# Mutating a minibinder against a DUF4232 domain-containing protein

The target was a bacterial DUF4232 domain-containing protein.

Target sequence: MRRLTTALAMTLALSPVILPSTLAGAATLHLAPSCKPAQMKVSLGVSQGAAGTFYYPIVFTNEGATCTIFGVPSIRAGLRPVAKKPPTYVGLWARNLSMGYFPALHRIGHHQSVSVAFAVSDPYNYTASQCRPKGAAGVYVTLGSFARAFVPIPHLIVCSALPDLVTRLIVPGTSGV

Starting minibinder sequence: MSNESVSGEKDGYSVKMSAKGDKVILEIKEKGKKKPSKVEITPSSDSFKIKEVFKKNNQLYVKIVDDNGKETTIPVPQ

Predicted complex (target, then binder):
Amino acid sequence: MRRLTTALAMTLALSPVILPSTLAGAATLHLAPSCKPAQMKVSLGVSQGAAGTFYYPIVFTNEGATCTIFGVPSIRAGLRPVAKKPPTYVGLWARNLSMGYFPALHRIGHHQSVSVAFAVSDPYNYTASQCRPKGAAGVYVTLGSFARAFVPIPHLIVCSALPDLVTRLIVPGTSGV
Amino acid sequence: MSNESVSGEKDGYSVKMSAKGDKVILEIKEKGKKKPSKVEITPSSDSFKIKEVFKKNNQLYVKIVDDNGKETTIPVPQ
Repeated sequence: MRRLTTALAMTLALSPVILPSTLAGAATLHLAPSCKPAQMKVSLGVSQGAAGTFYYPIVFTNEGATCTIFGVPSIRAGLRPVAKKPPTYVGLWARNLSMGYFPALHRIGHHQSVSVAFAVSDPYNYTASQCRPKGAAGVYVTLGSFARAFVPIPHLIVCSALPDLVTRLIVPGTSGV
Repeated sequence: MSNESVSGEKDGYSVKMSAKGDKVILEIKEKGKKKPSKVEITPSSDSFKIKEVFKKNNQLYVKIVDDNGKETTIPVPQ
């Protein structure tokens, strides 16, 4: 006779598990839009001098809705703007001194700011022939796709013959540090 | 001068950051290597900074930190 007992049915199958790792995507970024030129005001922050260097914070203030911003401003000294004329530059472009830092993305709300520690080596650190000092009325500044802005800096003197100007990555706040 | 990217370097790594839509793209170049490695990030915050880039077991990683101090470590495909 007959029948058997098979009581323990199987189970198991164990499959290999495996799924491919999937992915991406656990984190979702909801970027605010990039800051637009029309919503940004560019101004001079609180300046200071120390140890043969003058620091002129250049401040980018959001006057509109919350936006995101990053980068290194391009900065060059120049004469006062003349309507409908190209800028008259004095000296060389500021050197980008972002060594020692990684980039960051900044979210700035209405009336919040980012800034750069724009620095000028004092022309008296050099001989006159090395520096060839020249007076300027301020600096021309661009950041990303923003229109070029002029920031007045009274009594600015720069070297025309060597690169004594520094720009860096923007940081939160108004002091450039 | 790309209006949509910025670079910085620290500790033997160069990072180029750009935005594309609602994602951030990091191109990470190790000193002595010819080609950068690239990672696309969708971080949980639209305000963050790169705290460090490092290798562990020959795998490249980037660590980011947001405004609230939350750290996220992301493997970079090579």

All structures and outcomes described here were computed predictions, and none was measured experimentally.

## 1. K49V

K49, in the binder's fifth strand, rested against target A104. Replacing it with valine was predicted to compromise affinity, so the starting design remained the reference, the best design so far. V49 still met A104, and binder A19 gained contact with target F70. Valine generally suits a strand, and these contacts did not explain the decline.

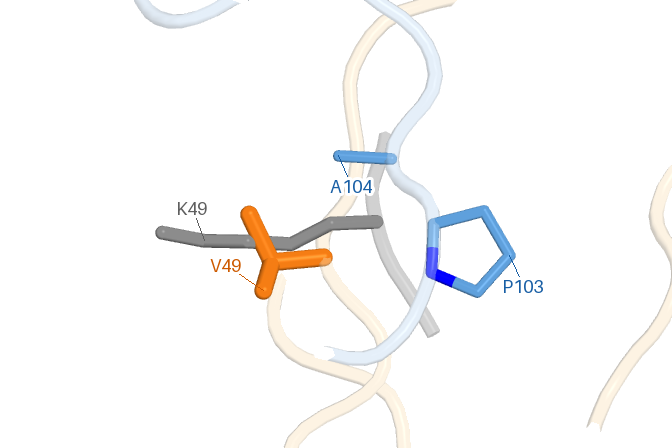
K49V beside target P103 and A104, with the old side chain gray, the new one orange and target residues blue. Throughout, dashed lines are the polar contacts of just the one model drawn; a bond that most other predictions lack is treated as absent in the text.

## 2. S7L/K23L

Binder S7, in the first strand, grazed target S98 and P103, while K23, in the third, grazed target L31. Neither the variant nor the reference emerged as the better predicted binder, and the reference was kept.

L7 brushed target V72, N96, S98 and L169, and L23 had no consistent partner. Binder D22 and I50 gained contacts with target H30 and P103, respectively. A leucine pays off mainly when buried, and apparently neither found a place to settle.

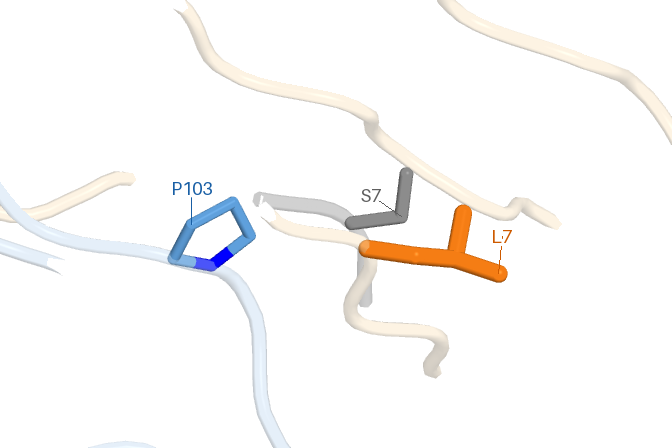
S7L shown with target P103.

## 3. S5E/K10V/K23H/D46P

Binder S5, in a loop, lightly touched target F70, and K23 lightly touched L31. K10, in the first strand, lay against target G100 and F102. The loop residue D46 contacted target L31 and R107, hydrogen-bonded to the backbone of A32 and formed a salt bridge with R107.

The modelled variant was far inferior to the reference and was discarded. It could not be placed reliably on the target. Proline lacks the carboxylate needed for the salt bridge and restricts the backbone, making D46P a plausible cause, but the four mutations could not be separated.

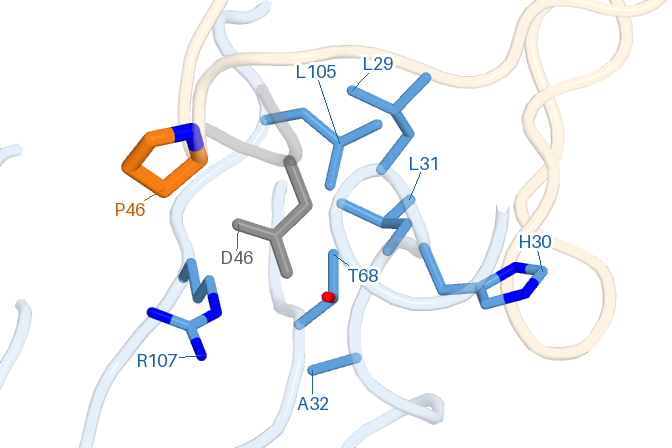
D46P amid target L31, A32, R107 and neighboring residues.

## 4. K10L

Binder K10 lay against target G100 and F102, next to E9, whose backbone hydrogen-bonded to that of target G100 and Y101. With leucine at position 10, binding was expected to weaken, and the reference stood.

The binder shifted, leaving L10 only glancing contacts with target G100, Y101 and F102. E9 lost both backbone hydrogen bonds, and binder Y13 lost F102. New contacts from binder V6 and M17 to F102, and from D22 to H30, evidently did not compensate. Lysine's slender, flexible chain may have fitted along this target loop better than a branched one.

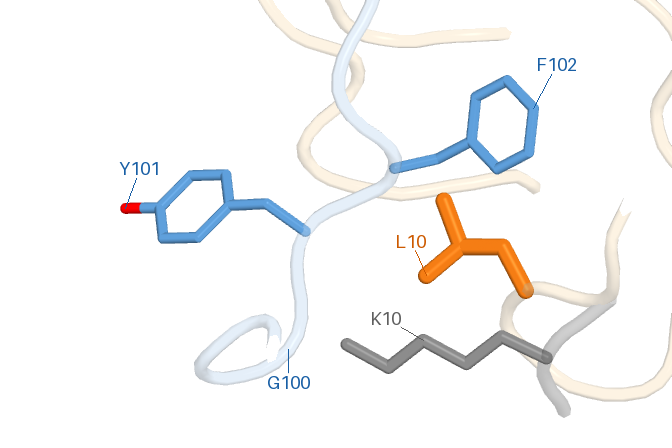
K10L near target G100, Y101 and F102, with the old binder laid onto the new pose.

## 5. E9I/D22F/D46Y/F48Y

Binder E9 touched target M99 besides making its backbone bonds, and the loop residue D22 skimmed target L29 and L31. D46 linked target L31, A32 and R107. F48, in the fifth strand, leaned on target L105 and shared a backbone hydrogen bond with it.

Together, the mutations were predicted to strongly disfavor complex formation, and they were dropped. No dependable binding arrangement emerged. Three acidic side chains had become hydrophobic or aromatic, removing the possibility of the D46 salt bridge, and position 48 had gained a hydroxyl. This variant alone could not show which change mattered.

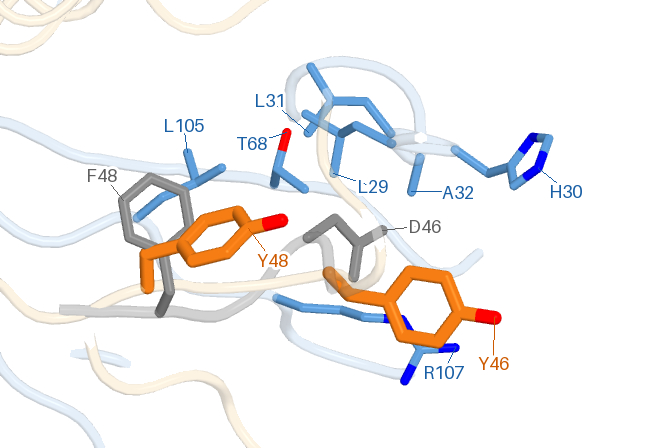
D46Y and F48Y near target L31, A32, L105 and R107, with the variant laid onto the earlier design's pose.

## 6. P43A

P43, in the binder loop leading to D46 and F48, made only marginal contact with target L29. Judged against the reference, alanine conferred greatly diminished predicted binding and was not retained.

The variant had no well-defined position on the target. So slight a contact hardly accounted for this. Proline limits backbone motion, and P43 may have held the loop in a shape that presented the following residues to the target.

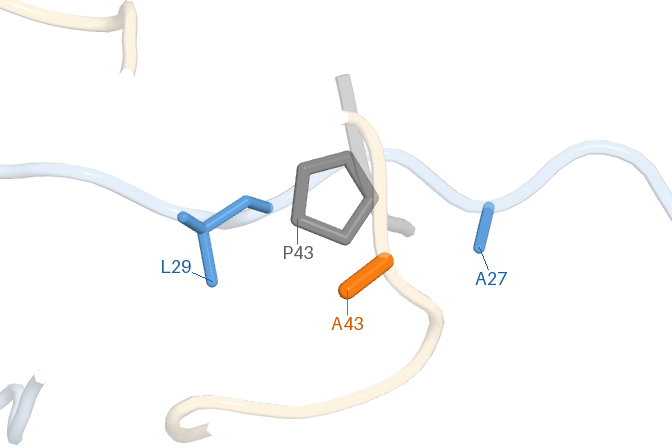
P43A beside target A27 and L29.

## 7. F48Y

Binder F48 met target L105 through both nonpolar contact and a backbone hydrogen bond. Tyrosine, now introduced alone, severely compromised predicted affinity, so the reference was unchanged.

Again the complex could not be modelled with confidence. Tyrosine adds only a hydroxyl, which suggested that the site lacked either room or a hydrogen-bonding partner for it. This mutation could by itself have accounted for the outcome of variant 5.

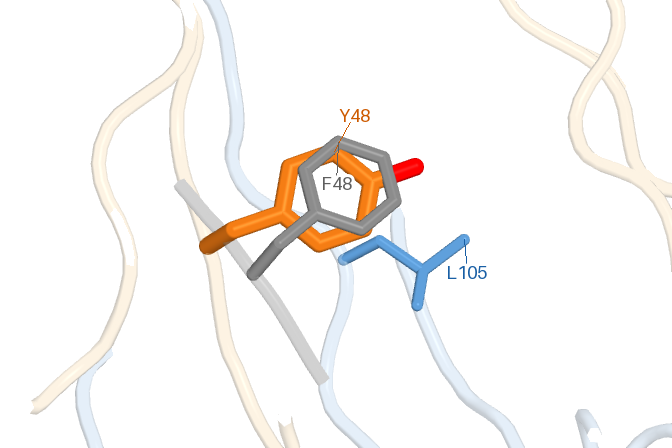
F48Y next to target L105.

## 8. A19L

A19, in the binder's second strand, only just reached target F70. Of the reference and the leucine variant, the better predicted binder was the variant, which became the new reference.

L19 nestled against target F70 and L105, and binder D22 gained contact with H30. The longer nonpolar side chain probably filled space that alanine left open, extending the hydrophobic patch already covered by binder M17 and F48.

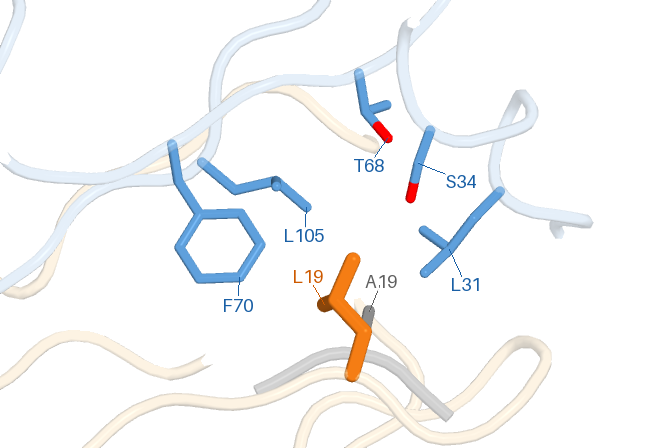
A19L among target L31, F70, L105 and nearby residues.

## 9. F48R

In the A19L reference, binder position 48 still held the phenylalanine that faced target L105. Arginine there made the modelled binder far inferior, and it was not carried forward.

No credible docking was obtained. Both replacements tried at this position reached farther than phenylalanine and ended in a polar group. A snug, nonpolar site would explain why both fared badly.

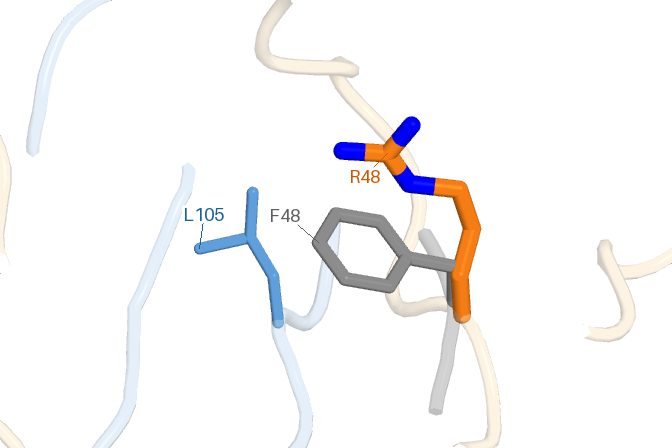
F48R next to target L105, with the variant laid onto the earlier design's pose.

## 10. S44P

The binder loop residue S44 had no persistent contact with the target. With proline in its place, binding was expected to stay about the same, and the reference was kept. P44 merely brushed target L29. The loop seemed to accept a second consecutive proline without gaining from it.

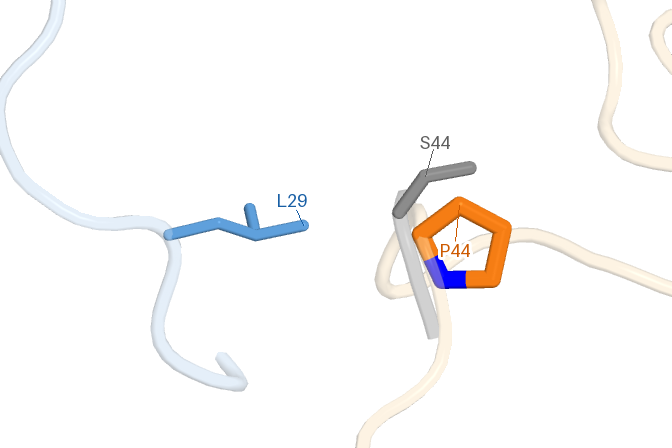
S44P beside target L29.

## 11. M1Q/S44P

Neither M1, at the binder's flexible N-terminus, nor S44 engaged the target consistently. The paired mutations were predicted to favor complex formation, and this variant became the reference.

Q1 settled against target S34, while P44 had no steady partner. Because S44P alone had been neutral, the gain pointed to M1Q, possibly in cooperation with the proline. A polar amide may have suited the surroundings of a serine better than methionine did.

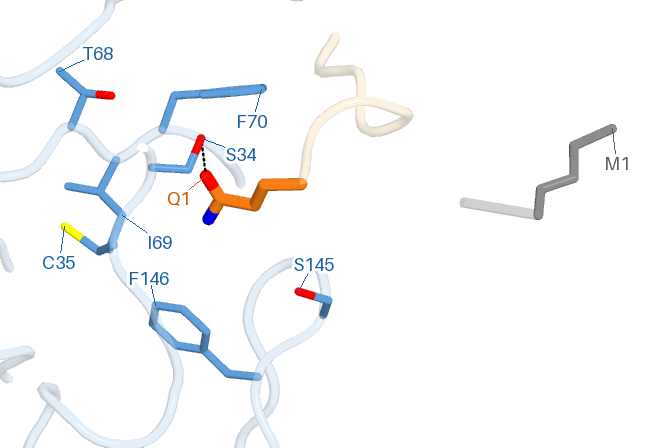
M1Q near target S34, T68, F70 and F146, with the old binder laid onto the new pose.

## 12. D67E

D67, in a binder loop, formed a salt bridge with target R107. Glutamate conferred improved predicted binding relative to the reference and was carried forward.

E67 made the same salt bridge, so no new partner explained the gain. Its extra methylene group may have let the carboxylate approach the arginine with less strain.

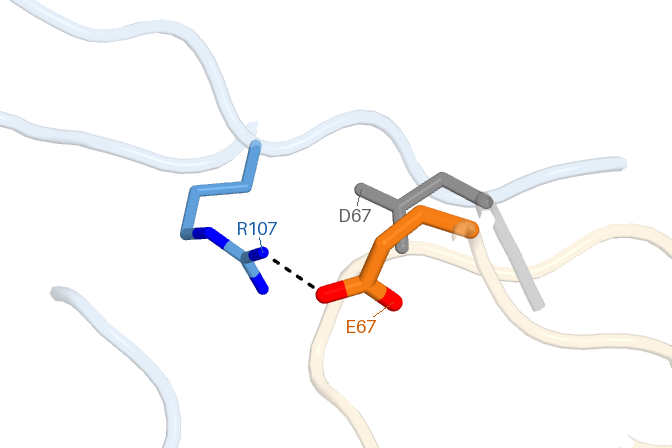
D67E with target R107.

## 13. E4H/S7T/S47N/K49V

Binder E4, in the N-terminal loop, lay against target F70 and G144, and S7 skimmed S98 and P103. The binder loop residue S47 contacted target R107, and K49 contacted A104. Predicted affinity improved with all four mutations, and the variant became the reference.

H4 kept both earlier contacts, added target F146 and hydrogen-bonded to the backbone of F70. T7 only grazed P103, while N47 and V49 kept their predecessors' partners. Histidine's ring can both lie against aromatic residues and donate a hydrogen bond, making E4H an attractive explanation, but it was never tested alone. K49V had been unfavorable by itself, so its cost was either outweighed or absent in this background.

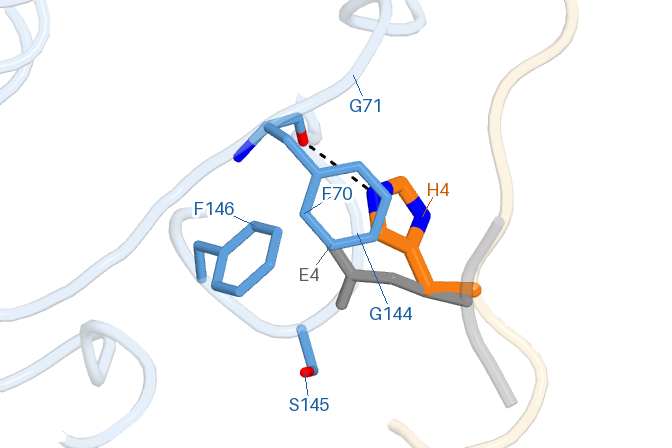
E4H among target F70, G71, G144, S145 and F146.

## 14. L19M

By this stage binder L19 contacted target L31 as well as F70 and L105. Neither methionine nor leucine gave the clearly better predicted binder, so L19 stayed.

M19 kept F70 and L105 but lost L31. Binder D22 came to rest against L31, giving up its contact with H30 and its hydrogen bonds to H30 and the L31 backbone. Covering F70 and L105 with a sizable nonpolar side chain thus seemed more important than those polar bonds.

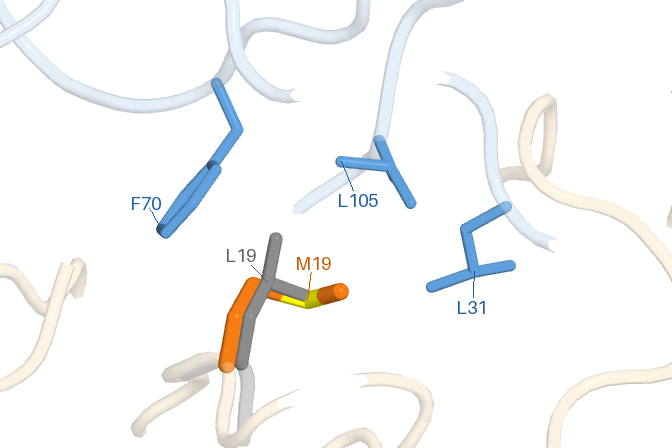
L19M with target L31, F70 and L105.

## 15. G8A

G8, in the binder's first strand, lay just within reach of target Y101, F102 and P103. Alanine left the modelled binder on par with the reference and was not adopted.

A8 sat against F102 and P103, and binder K10 gained contact with Y101. There was evidently room for a methyl group, but the added contacts brought no clear benefit.

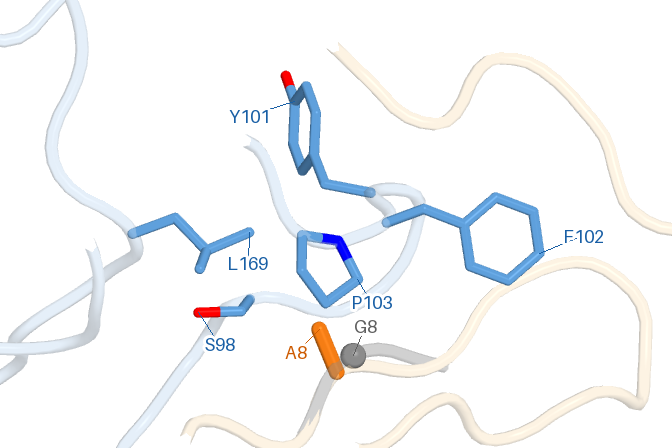
G8A near target Y101, F102, P103 and surrounding residues.

## 16. E9K

Binder E9 touched target M99 and paired its backbone with G100 and Y101. After the charge was reversed with lysine, binding was expected to persist essentially unchanged, and the reference remained.

K9 lost the M99 contact but preserved both hydrogen bonds. This suggested that the position contributed chiefly through its backbone.

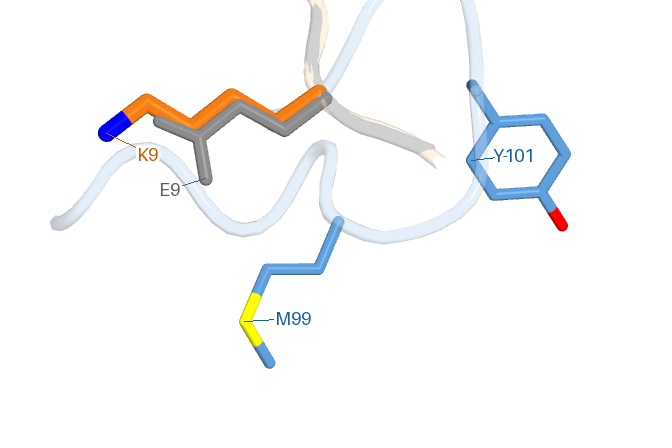
E9K beside target M99 and Y101.

## 17. E9Q

The same binder glutamate, with its M99 contact and backbone bonds to target G100 and Y101, was replaced by glutamine. This was predicted to leave complex formation about the same, and E9 was retained.

Q9 preserved all these interactions. With acidic, basic and neutral side chains performing alike, charge appeared unimportant here.

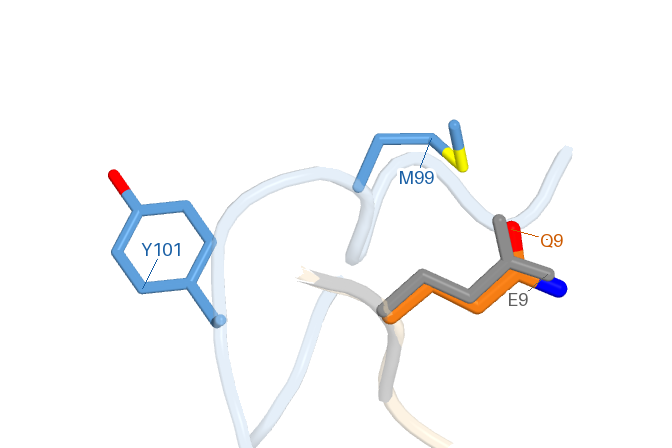
E9Q beside target M99 and Y101.

## The resulting design

The best design was variant 13, which carried M1Q/E4H/S7T/A19L/S44P/S47N/K49V/D67E relative to the start. It was predicted to bind far better than the starting design, with a confidently modelled interface.

Final sequence: QSNHSVTGEKDGYSVKMSLKGDKVILEIKEKGKKKPSKVEITPPSDNFVIKEVFKKNNQLYVKIVDENGKETTIPVPQ

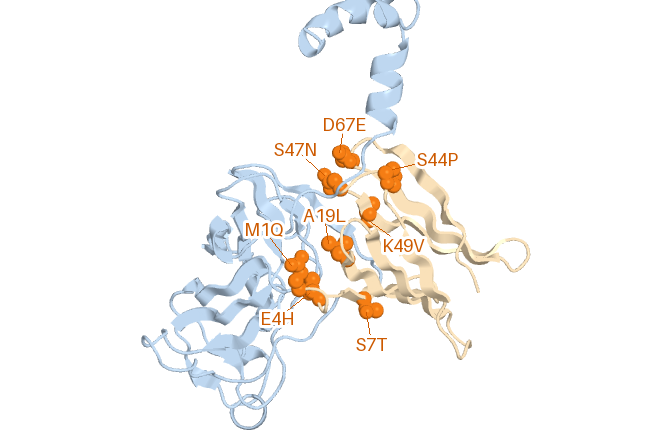
The final complex, with the target pale blue, the binder pale orange and side chains that differ from the start as orange spheres.

## What the predictions favored

The predictions favored broad nonpolar coverage of target F70 and the stretch from F102 to L105. Binder V6, M17 and L19 covered F70, while K10, Y13, V15, I50 and V53 surrounded F102, and M17, L19 and F48 met L105. Position 19 did best with leucine or methionine, and position 48 with phenylalanine.

Backbone hydrogen bonds aligned these surfaces, joining binder E9 to target G100 and Y101, I50 to P103, and F48 to L105. Position 9 accepted long polar side chains of any charge. At the edges, the best design presented two acidic residues, D46 and E67, to target R107, with glutamate preferred over aspartate at 67. It also placed H4 against target F70 and F146, although that residue's separate contribution remained unknown.

The predictions argued against tyrosine or arginine at binder position 48, leucine at 10 and alanine in place of P43. D46 was replaced only in multiple mutants, but both fared very poorly, so keeping it appeared prudent. Added nonpolar bulk at positions 7, 8 and 23 offered no evident benefit, whereas filling the space beside target F70 and L105 did.